A binder for this site has to cover small nonpolar patches of proline, leucine and alanine while accommodating the charged side chains scattered among them, across a surface built mostly from loops and short helices. The target is a nucleotide modification associated domain-containing protein from Pseudomonadota, and the binder is a 63-residue minibinder with three helices. All structures and binding effects described here are computed, and none is measured.

Target sequence: MKIFSYVVARDFGFAPNPFHGFCTLATCKPLIRNAAELGDIIVGTAAAPRSNEIVFFMEVNEILTFDDYWNDVRFAVKKVNYVGSTKKAYGDNIYHTDENGSWIQEDSHHTNYDGSTSEENIATDTSSNRVLISNNFSYWGSKSPAIPPTLMELIKKGPGHKCNFPDEFKSEAKAWLMCQERGCFGAPSDWKN

Starting binder, which is the first running best: SIAIKFLKYLMKKEVDWTYKEYLKAFSDFAKKNGYNFSPDELKKKVNKFLFQFEDMDYSDYEQ

The predicted pose of the binder on its target:
Amino acid sequence: MKIFSYVVARDFGFAPNPFHGFCTLATCKPLIRNAAELGDIIVGTAAAPRSNEIVFFMEVNEILTFDDYWNDVRFAVKKVNYVGSTKKAYGDNIYHTDENGSWIQEDSHHTNYDGSTSEENIATDTSSNRVLISNNFSYWGSKSPAIPPTLMELIKKGPGHKCNFPDEFKSEAKAWLMCQERGCFGAPSDWKN
Amino acid sequence: SIAIKFLKYLMKKEVDWTYKEYLKAFSDFAKKNGYNFSPDELKKKVNKFLFQFEDMDYSDYEQ
Repeated sequence: MKIFSYVVARDFGFAPNPFHGFCTLATCKPLIRNAAELGDIIVGTAAAPRSNEIVFFMEVNEILTFDDYWNDVRFAVKKVNYVGSTKKAYGDNIYHTDENGSWIQEDSHHTNYDGSTSEENIATDTSSNRVLISNNFSYWGSKSPAIPPTLMELIKKGPGHKCNFPDEFKSEAKAWLMCQERGCFGAPSDWKN
Repeated sequence: SIAIKFLKYLMKKEVDWTYKEYLKAFSDFAKKNGYNFSPDELKKKVNKFLFQFEDMDYSDYEQ
């Protein structure tokens, strides 16, 4: 089992998307989405000035392709709907392929401002055709608690992610994470007035 | 693009790098692929890569 930790620089409830009973990572972080396996843990820590706080964790218990995610009725609610709630406006179920295998990007947080296709975001997001899904997660968002002092190595210094933790540290970190109450406890911290 | 090639290269590795290590690795990778970026061009390319692929604002690391 690996633990992947990174700083959630922008917390819109898009990546991770913690809504509707599942925490999903379907966009951003192509290196994590490429490497994570079932049973691995993803930890997101808060950006400065809250850098000692945890935004979320998820235990990966499903991995789908974008097409399987798109076509799965459980995740239809994660498709973008701009006339619904803010949760639905930040839906992460935005990629699928046409009959020729070409990517379709739905109008979303990752399209251009006018809703047209963002070639750069398609290239980054679809570089890994893997959606990470968890029903065993805690998302705190703007109500992020402090990370215990003994677990401060979870905090990645600099860009990218950290996953080369000693086995003893992973056991301690997992024990603490698995003791946390599951659910979605706060709004995304970058939801502005 | 050189950024996508670099991302694919990174998928074959397991890295825990600082910003300066990303700069060095990207510079070396770009030279092997026939690019000679100026220091300012290199910084712009790496910062765009980190923003686009790692969701990081480069301003936190340049200081």

The first candidate changes Leu7 to Tyr in the binder's first helix, and predicted affinity worsens. Leucine rests against the target's Pro30 and Leu31, whereas the tyrosine variant cannot be placed reliably. A larger ring with a polar tip may fit this nonpolar patch poorly.

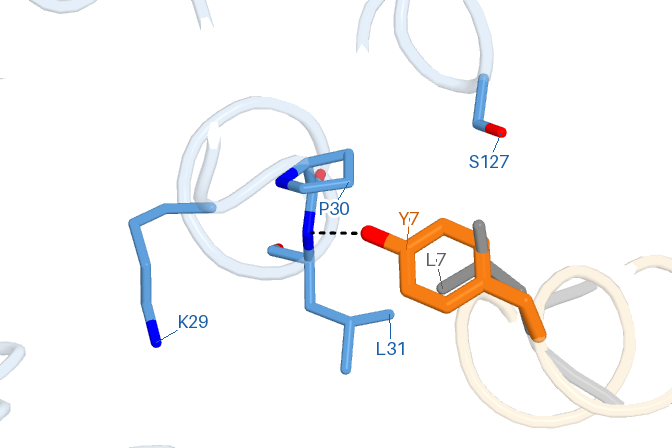
Leu7 to Tyr near target Lys29, Pro30, Leu31 and Ser127, with the old side chain gray, the new one orange and target residues blue. Throughout, dashed lines are the polar contacts of just the one model drawn; some don't hold up in repeat predictions, and the text doesn't count them.

With Thr18 to Val and Met56 to Asn, both in loops, the binder is expected to bind far more weakly than the running best. Met56 lies against target Pro159, which Thr18 only grazes. Losing methionine's nonpolar cover could matter, but the variant's position is uncertain and neither substitution is tested alone.

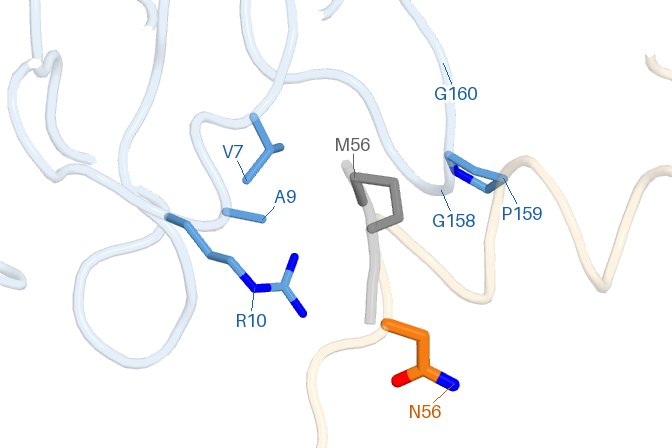
Met56 to Asn, overlaid on the earlier pose, near target Arg10, Pro159 and Gly160.

For the variant with Glu14 to His and Phe53 to His, computed binding strength shrinks sharply. Glu14, in the loop after the first helix, forms a salt bridge with target Lys2 and touches Cys163. Phe53, in the third helix, leans on target Thr124. No dependable complex emerges, and either the lost charge or the more polar ring could be responsible.

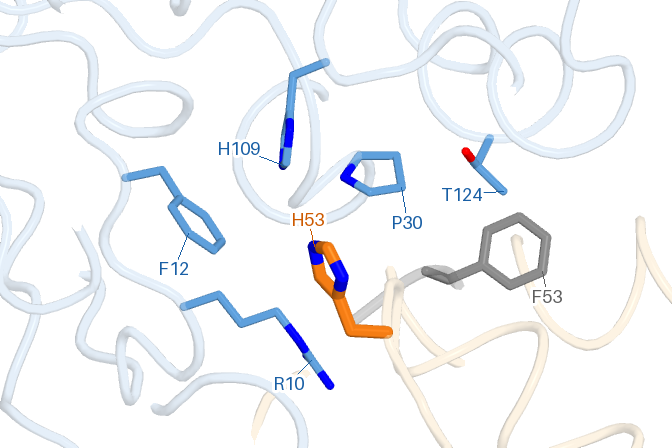
Phe53 to His, overlaid on the earlier pose, near target Arg10, Pro30 and Thr124.

With Val15 to Gln in place, predicted binding falls and the docking becomes uncertain. This loop valine only brushes target His161, so its contacts do not explain the decline.

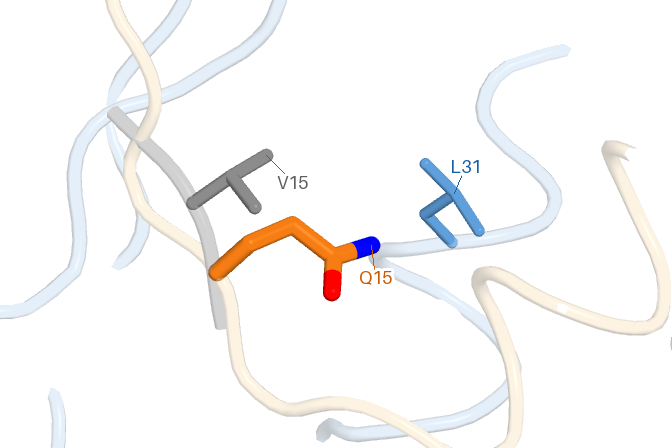
Val15 to Gln beside target Leu31.

Following Met11 to Arg and Phe53 to Ala, the modelled complex is far less stable, with no well-defined arrangement. Met11 reaches from the first helix across the target's Pro30, Leu31, Asn34, Ser127 and Ser128. Arginine would bring a charge to that uncharged patch, while alanine removes the ring against target Thr124. Their effects cannot be separated.

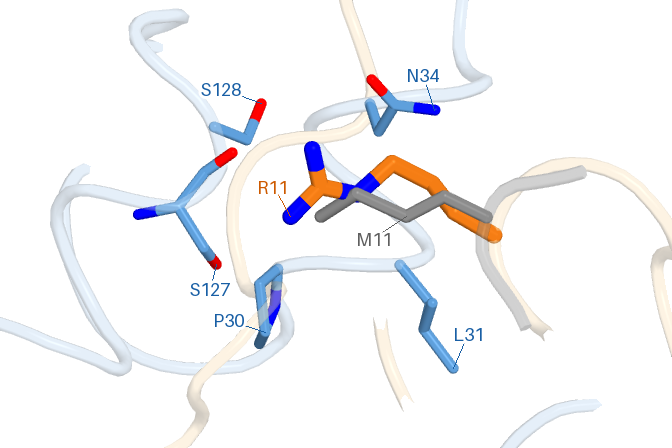
Met11 to Arg, overlaid on the earlier pose, among target Pro30, Leu31, Asn34, Ser127 and Ser128.

Under Leu50 to Val, predicted affinity barely moves. Both side chains touch target Pro159 from the third helix, suggesting that a shorter nonpolar group suffices. The running best keeps leucine.

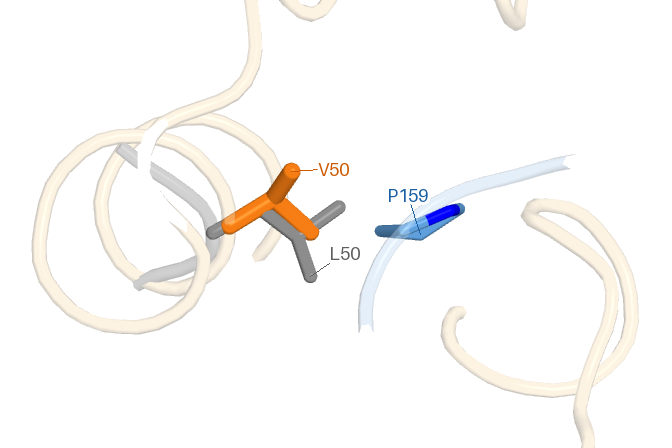
Leu50 to Val beside target Pro159.

The next candidate combines Glu14 to Met with Gln52 to Ala, and predicted affinity is much worse. Methionine cannot form the salt bridge to target Lys2. In the third helix, alanine lacks the amide with which Gln52 hydrogen-bonds to target Asn121. The variant has no trustworthy placement to show which loss matters.

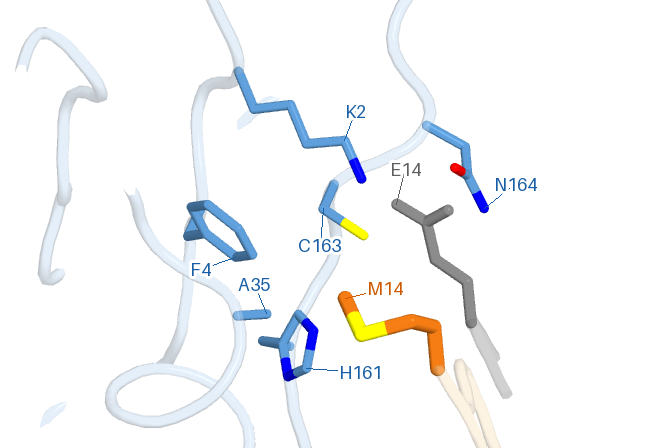
Glu14 to Met near target Lys2, His161 and Cys163.

With Gln52 to Ile, the binder is expected to bind about as strongly as the running best. Isoleucine gives up the hydrogen bond to target Asn121, keeps contact with Thr124 and adds contact with Glu120. Packing may compensate for the bond, and the substitution is not retained.

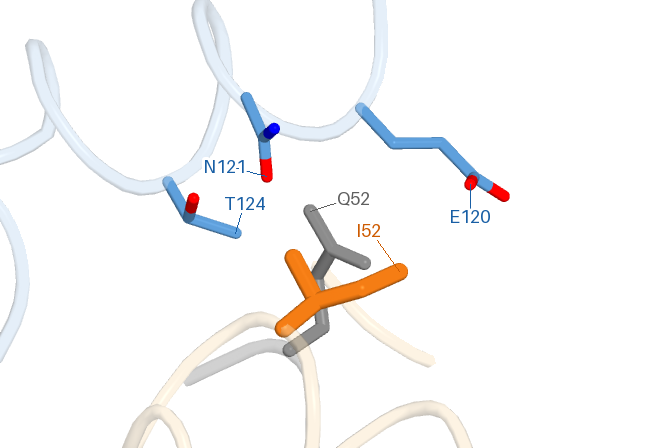
Gln52 to Ile near target Glu120, Asn121 and Thr124.

For the Glu14 to Arg variant, computed binding strength shrinks and the binding mode is unresolved. A positive side chain replaces the partner of target Lys2. Together with the histidine and methionine variants, this suggests that the negative charge is useful.

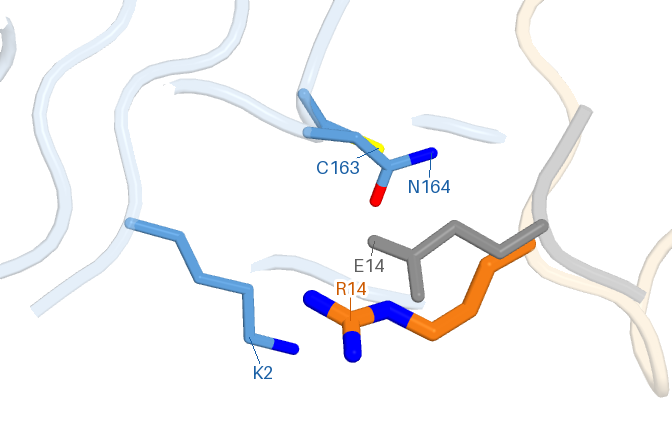
Glu14 to Arg near target Lys2, Cys163 and Asn164.

With Tyr19 to Leu and Gln52 to Ala in place, predicted binding falls. Tyr19, in the second helix, makes only marginal contact with target Pro159, while Gln52 meets Asn121 and Thr124. The variant is not positioned well enough to read new contacts.

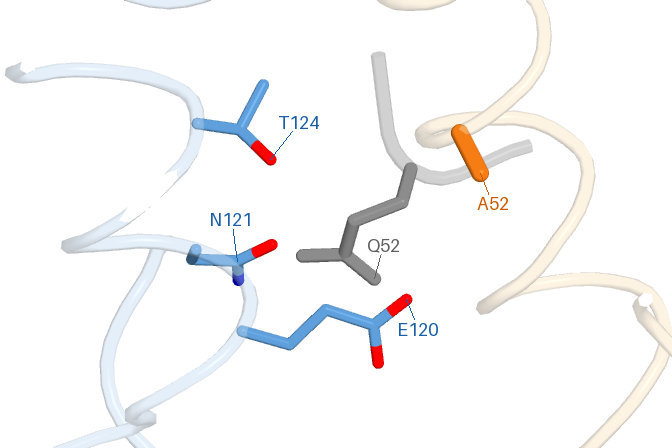
Gln52 to Ala, from the double substitution, near target Glu120, Asn121 and Thr124.

Following Gln52 to Ala alone, the modelled complex is more stable. Alanine loses the hydrogen bond to target Asn121 but still touches Thr124. Binder Ile4 now also reaches that threonine, and binder Phe53 gains a backbone hydrogen bond with target Lys29, perhaps reflecting a small adjustment in fit. The result points to Glu14 to Met and Tyr19 to Leu as the liabilities in the earlier pairs. This candidate becomes the running best.

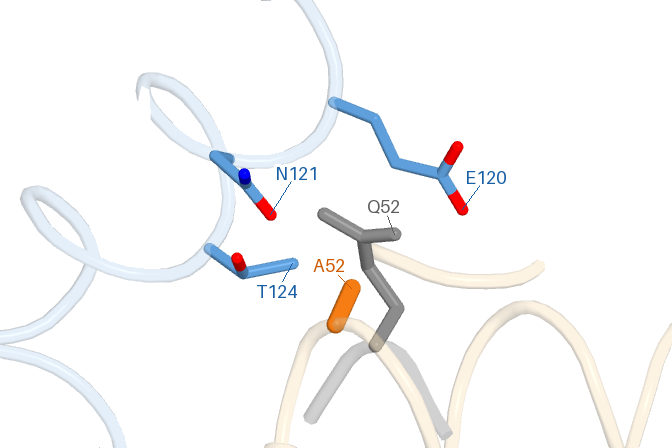
Gln52 to Ala near target Glu120, Asn121 and Thr124.

Under Tyr19 to Gly and Phe53 to Glu, predicted affinity is essentially unchanged, although the binder shifts. Glycine largely gives up the contact Tyr19 now makes with target Pro159. Glu53 trades packing against target Pro30 and Thr124, and the backbone bond to Lys29, for a salt bridge with that lysine. Binder Asp16 leaves target Lys156 for the backbone of Cys163 and Asn164. Gains and losses may cancel, and neither substitution is kept.

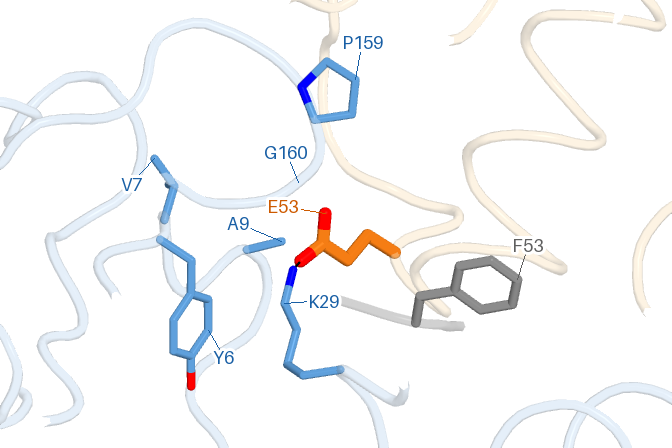
Phe53 to Glu, with the old binder overlaid on the new pose, near target Lys29, Pro159 and Gly160.

Next come Trp17 to Tyr and Glu62 to Asp, both in loops, and predicted affinity improves. Tyr17 preserves the backbone hydrogen bond to target Lys156, and position 62 has no persistent contact before or after. Binder Val15 gains packing and a backbone hydrogen bond with target His161, while binder Asp16 bonds to the backbone of Cys163, though some packing is lost elsewhere. The smaller ring may help this loop settle, but the credit belongs to the pair, which is carried forward.

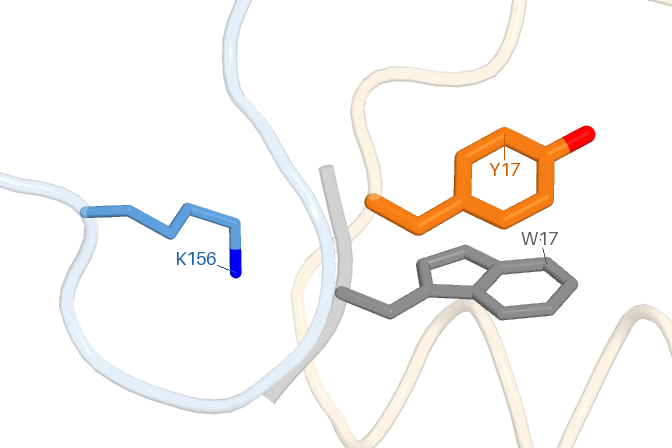
Trp17 to Tyr beside target Lys156.

With Glu14 to Phe and Glu54 to Ser, the binder is expected to bind far more weakly, and no convincing complex forms. Glu14 pairs with target Lys2. Glu54, in the loop after the third helix, pairs with target Lys29, touches Pro159 and hydrogen-bonds to the backbone of Gly160. Removing both salt bridges plausibly explains the drop.

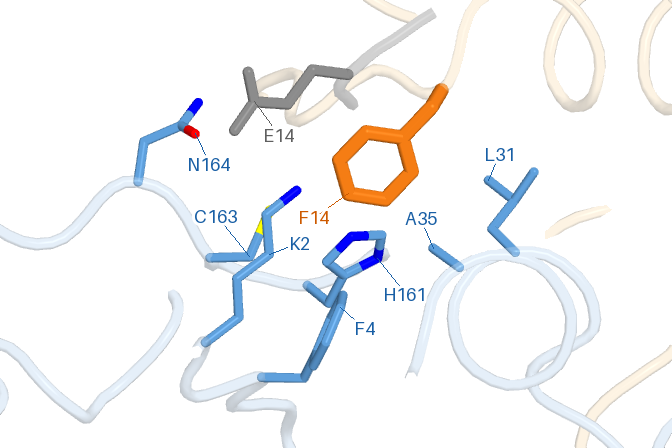
Glu14 to Phe near target Lys2, Phe4, His161 and Cys163.

For the Ala52 to Gln variant, computed binding strength grows. Alanine now scarcely reaches target Glu120 and Thr124, whereas glutamine packs against the former and makes a backbone hydrogen bond to the latter. Binder Asp60 also gains contact with target Ala9, while some other packing lapses. The restored glutamine joins the running best. Its reversal of the earlier preference suggests dependence on the intervening Tyr17 and Asp62.

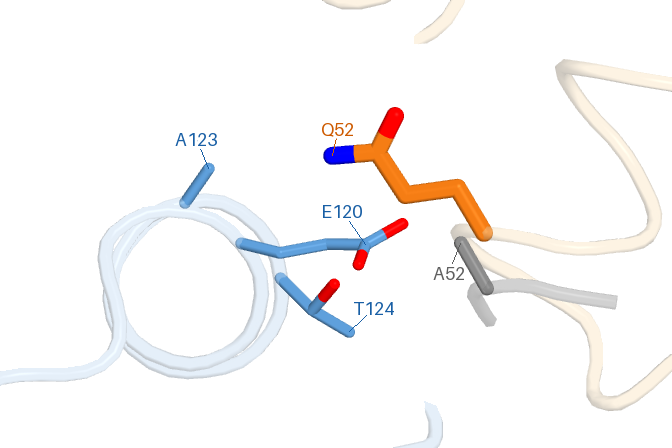
Ala52 to Gln near target Glu120, Ala123 and Thr124.

With Lys20 to Glu in place, predicted binding stays roughly level. Neither residue maintains contact with the target from this second-helix position, which may explain the tolerance of charge reversal. Lysine remains.

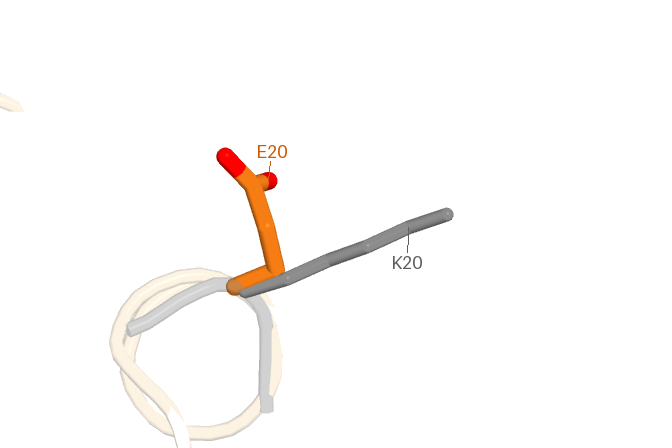
Lys20 to Glu, with no target residue close enough to draw.

Following Leu10 to Arg and Gln63 to Asn, the modelled complex is far less stable and its geometry unreliable. Leu10, in the first helix, covers target Leu31, while the terminal Gln63 has no lasting contact. A charge against the target's leucine is the likelier cause, although it is not isolated.

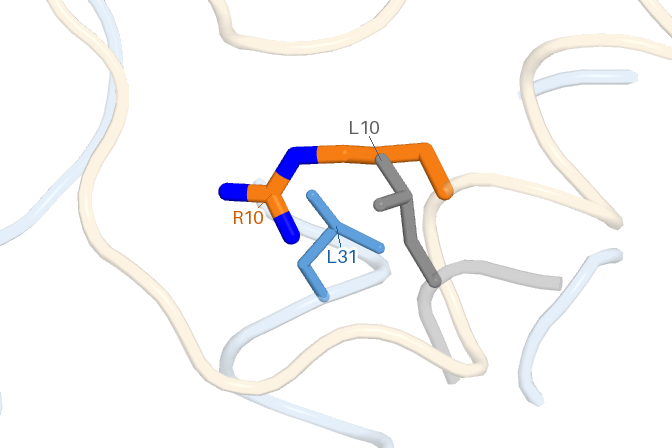
Leu10 to Arg beside target Leu31.

Under Lys45 to Gln and Phe51 to Glu, both in the third helix, predicted affinity moves upward. Neither position holds a steady target contact before or after, although binder Asp55 gains one with target Ala9. The added negative charge might suit this lysine-rich site, but direct contacts do not explain the gain. Both substitutions are retained.

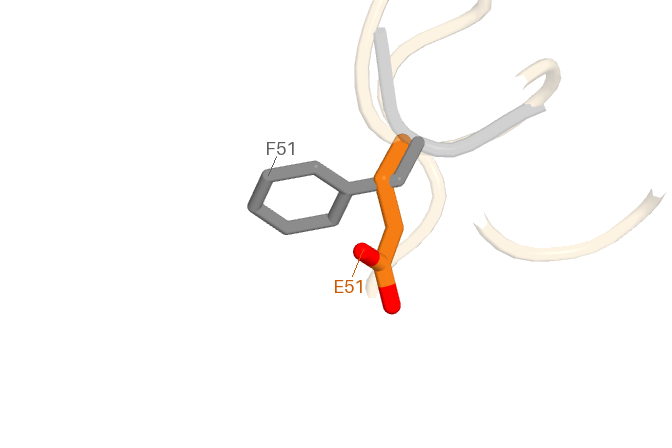
Phe51 to Glu, with no target residue close enough to draw.

This last candidate is the best overall, with a confidently modelled interface and far stronger predicted binding than the start. It carries Trp17 to Tyr, Lys45 to Gln, Phe51 to Glu and Glu62 to Asp.

Final binder: SIAIKFLKYLMKKEVDYTYKEYLKAFSDFAKKNGYNFSPDELKKQVNKFLEQFEDMDYSDYDQ

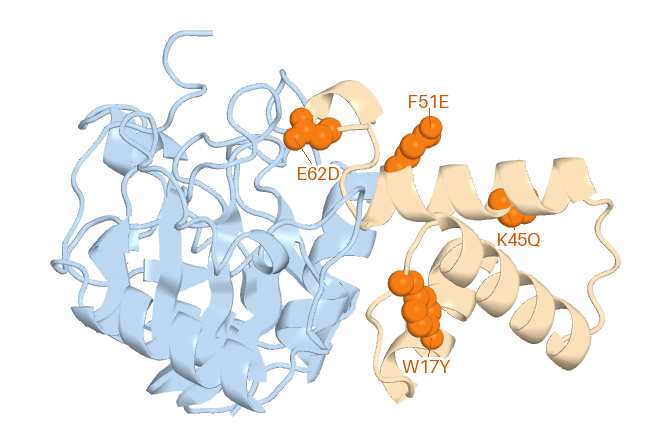
The final complex, with the target pale blue, the binder pale orange and side chains differing from the start as orange spheres.

The predictions favor nonpolar side chains at binder positions 7, 10 and 11 over the target's Pro30 and Leu31 patch, and binder Leu50, Met56, Tyr58 and Tyr61 around target Pro159. They also favor acids facing the target's bases: binder Glu14 with Lys2, Glu54 with Lys29, and Asp57 and Asp60 with Arg10, although the aspartates are never varied. Binder Val15, Asp16 and Tyr17 tie their loop to the target's Lys156 to Asn164 segment through hydrogen bonds involving the backbone. Near target Thr124, binder Phe53 supplies packing, and position 52 accepts several side chains, with glutamine preferred to alanine in the later background.

The predictions most consistently disfavor removing the acid at binder position 14. They also argue against tyrosine at 7, glutamine at 15 and leucine at 19 and, on the weaker evidence of paired substitutions, against arginine at 10 or 11 and small polar residues at 54 or 56.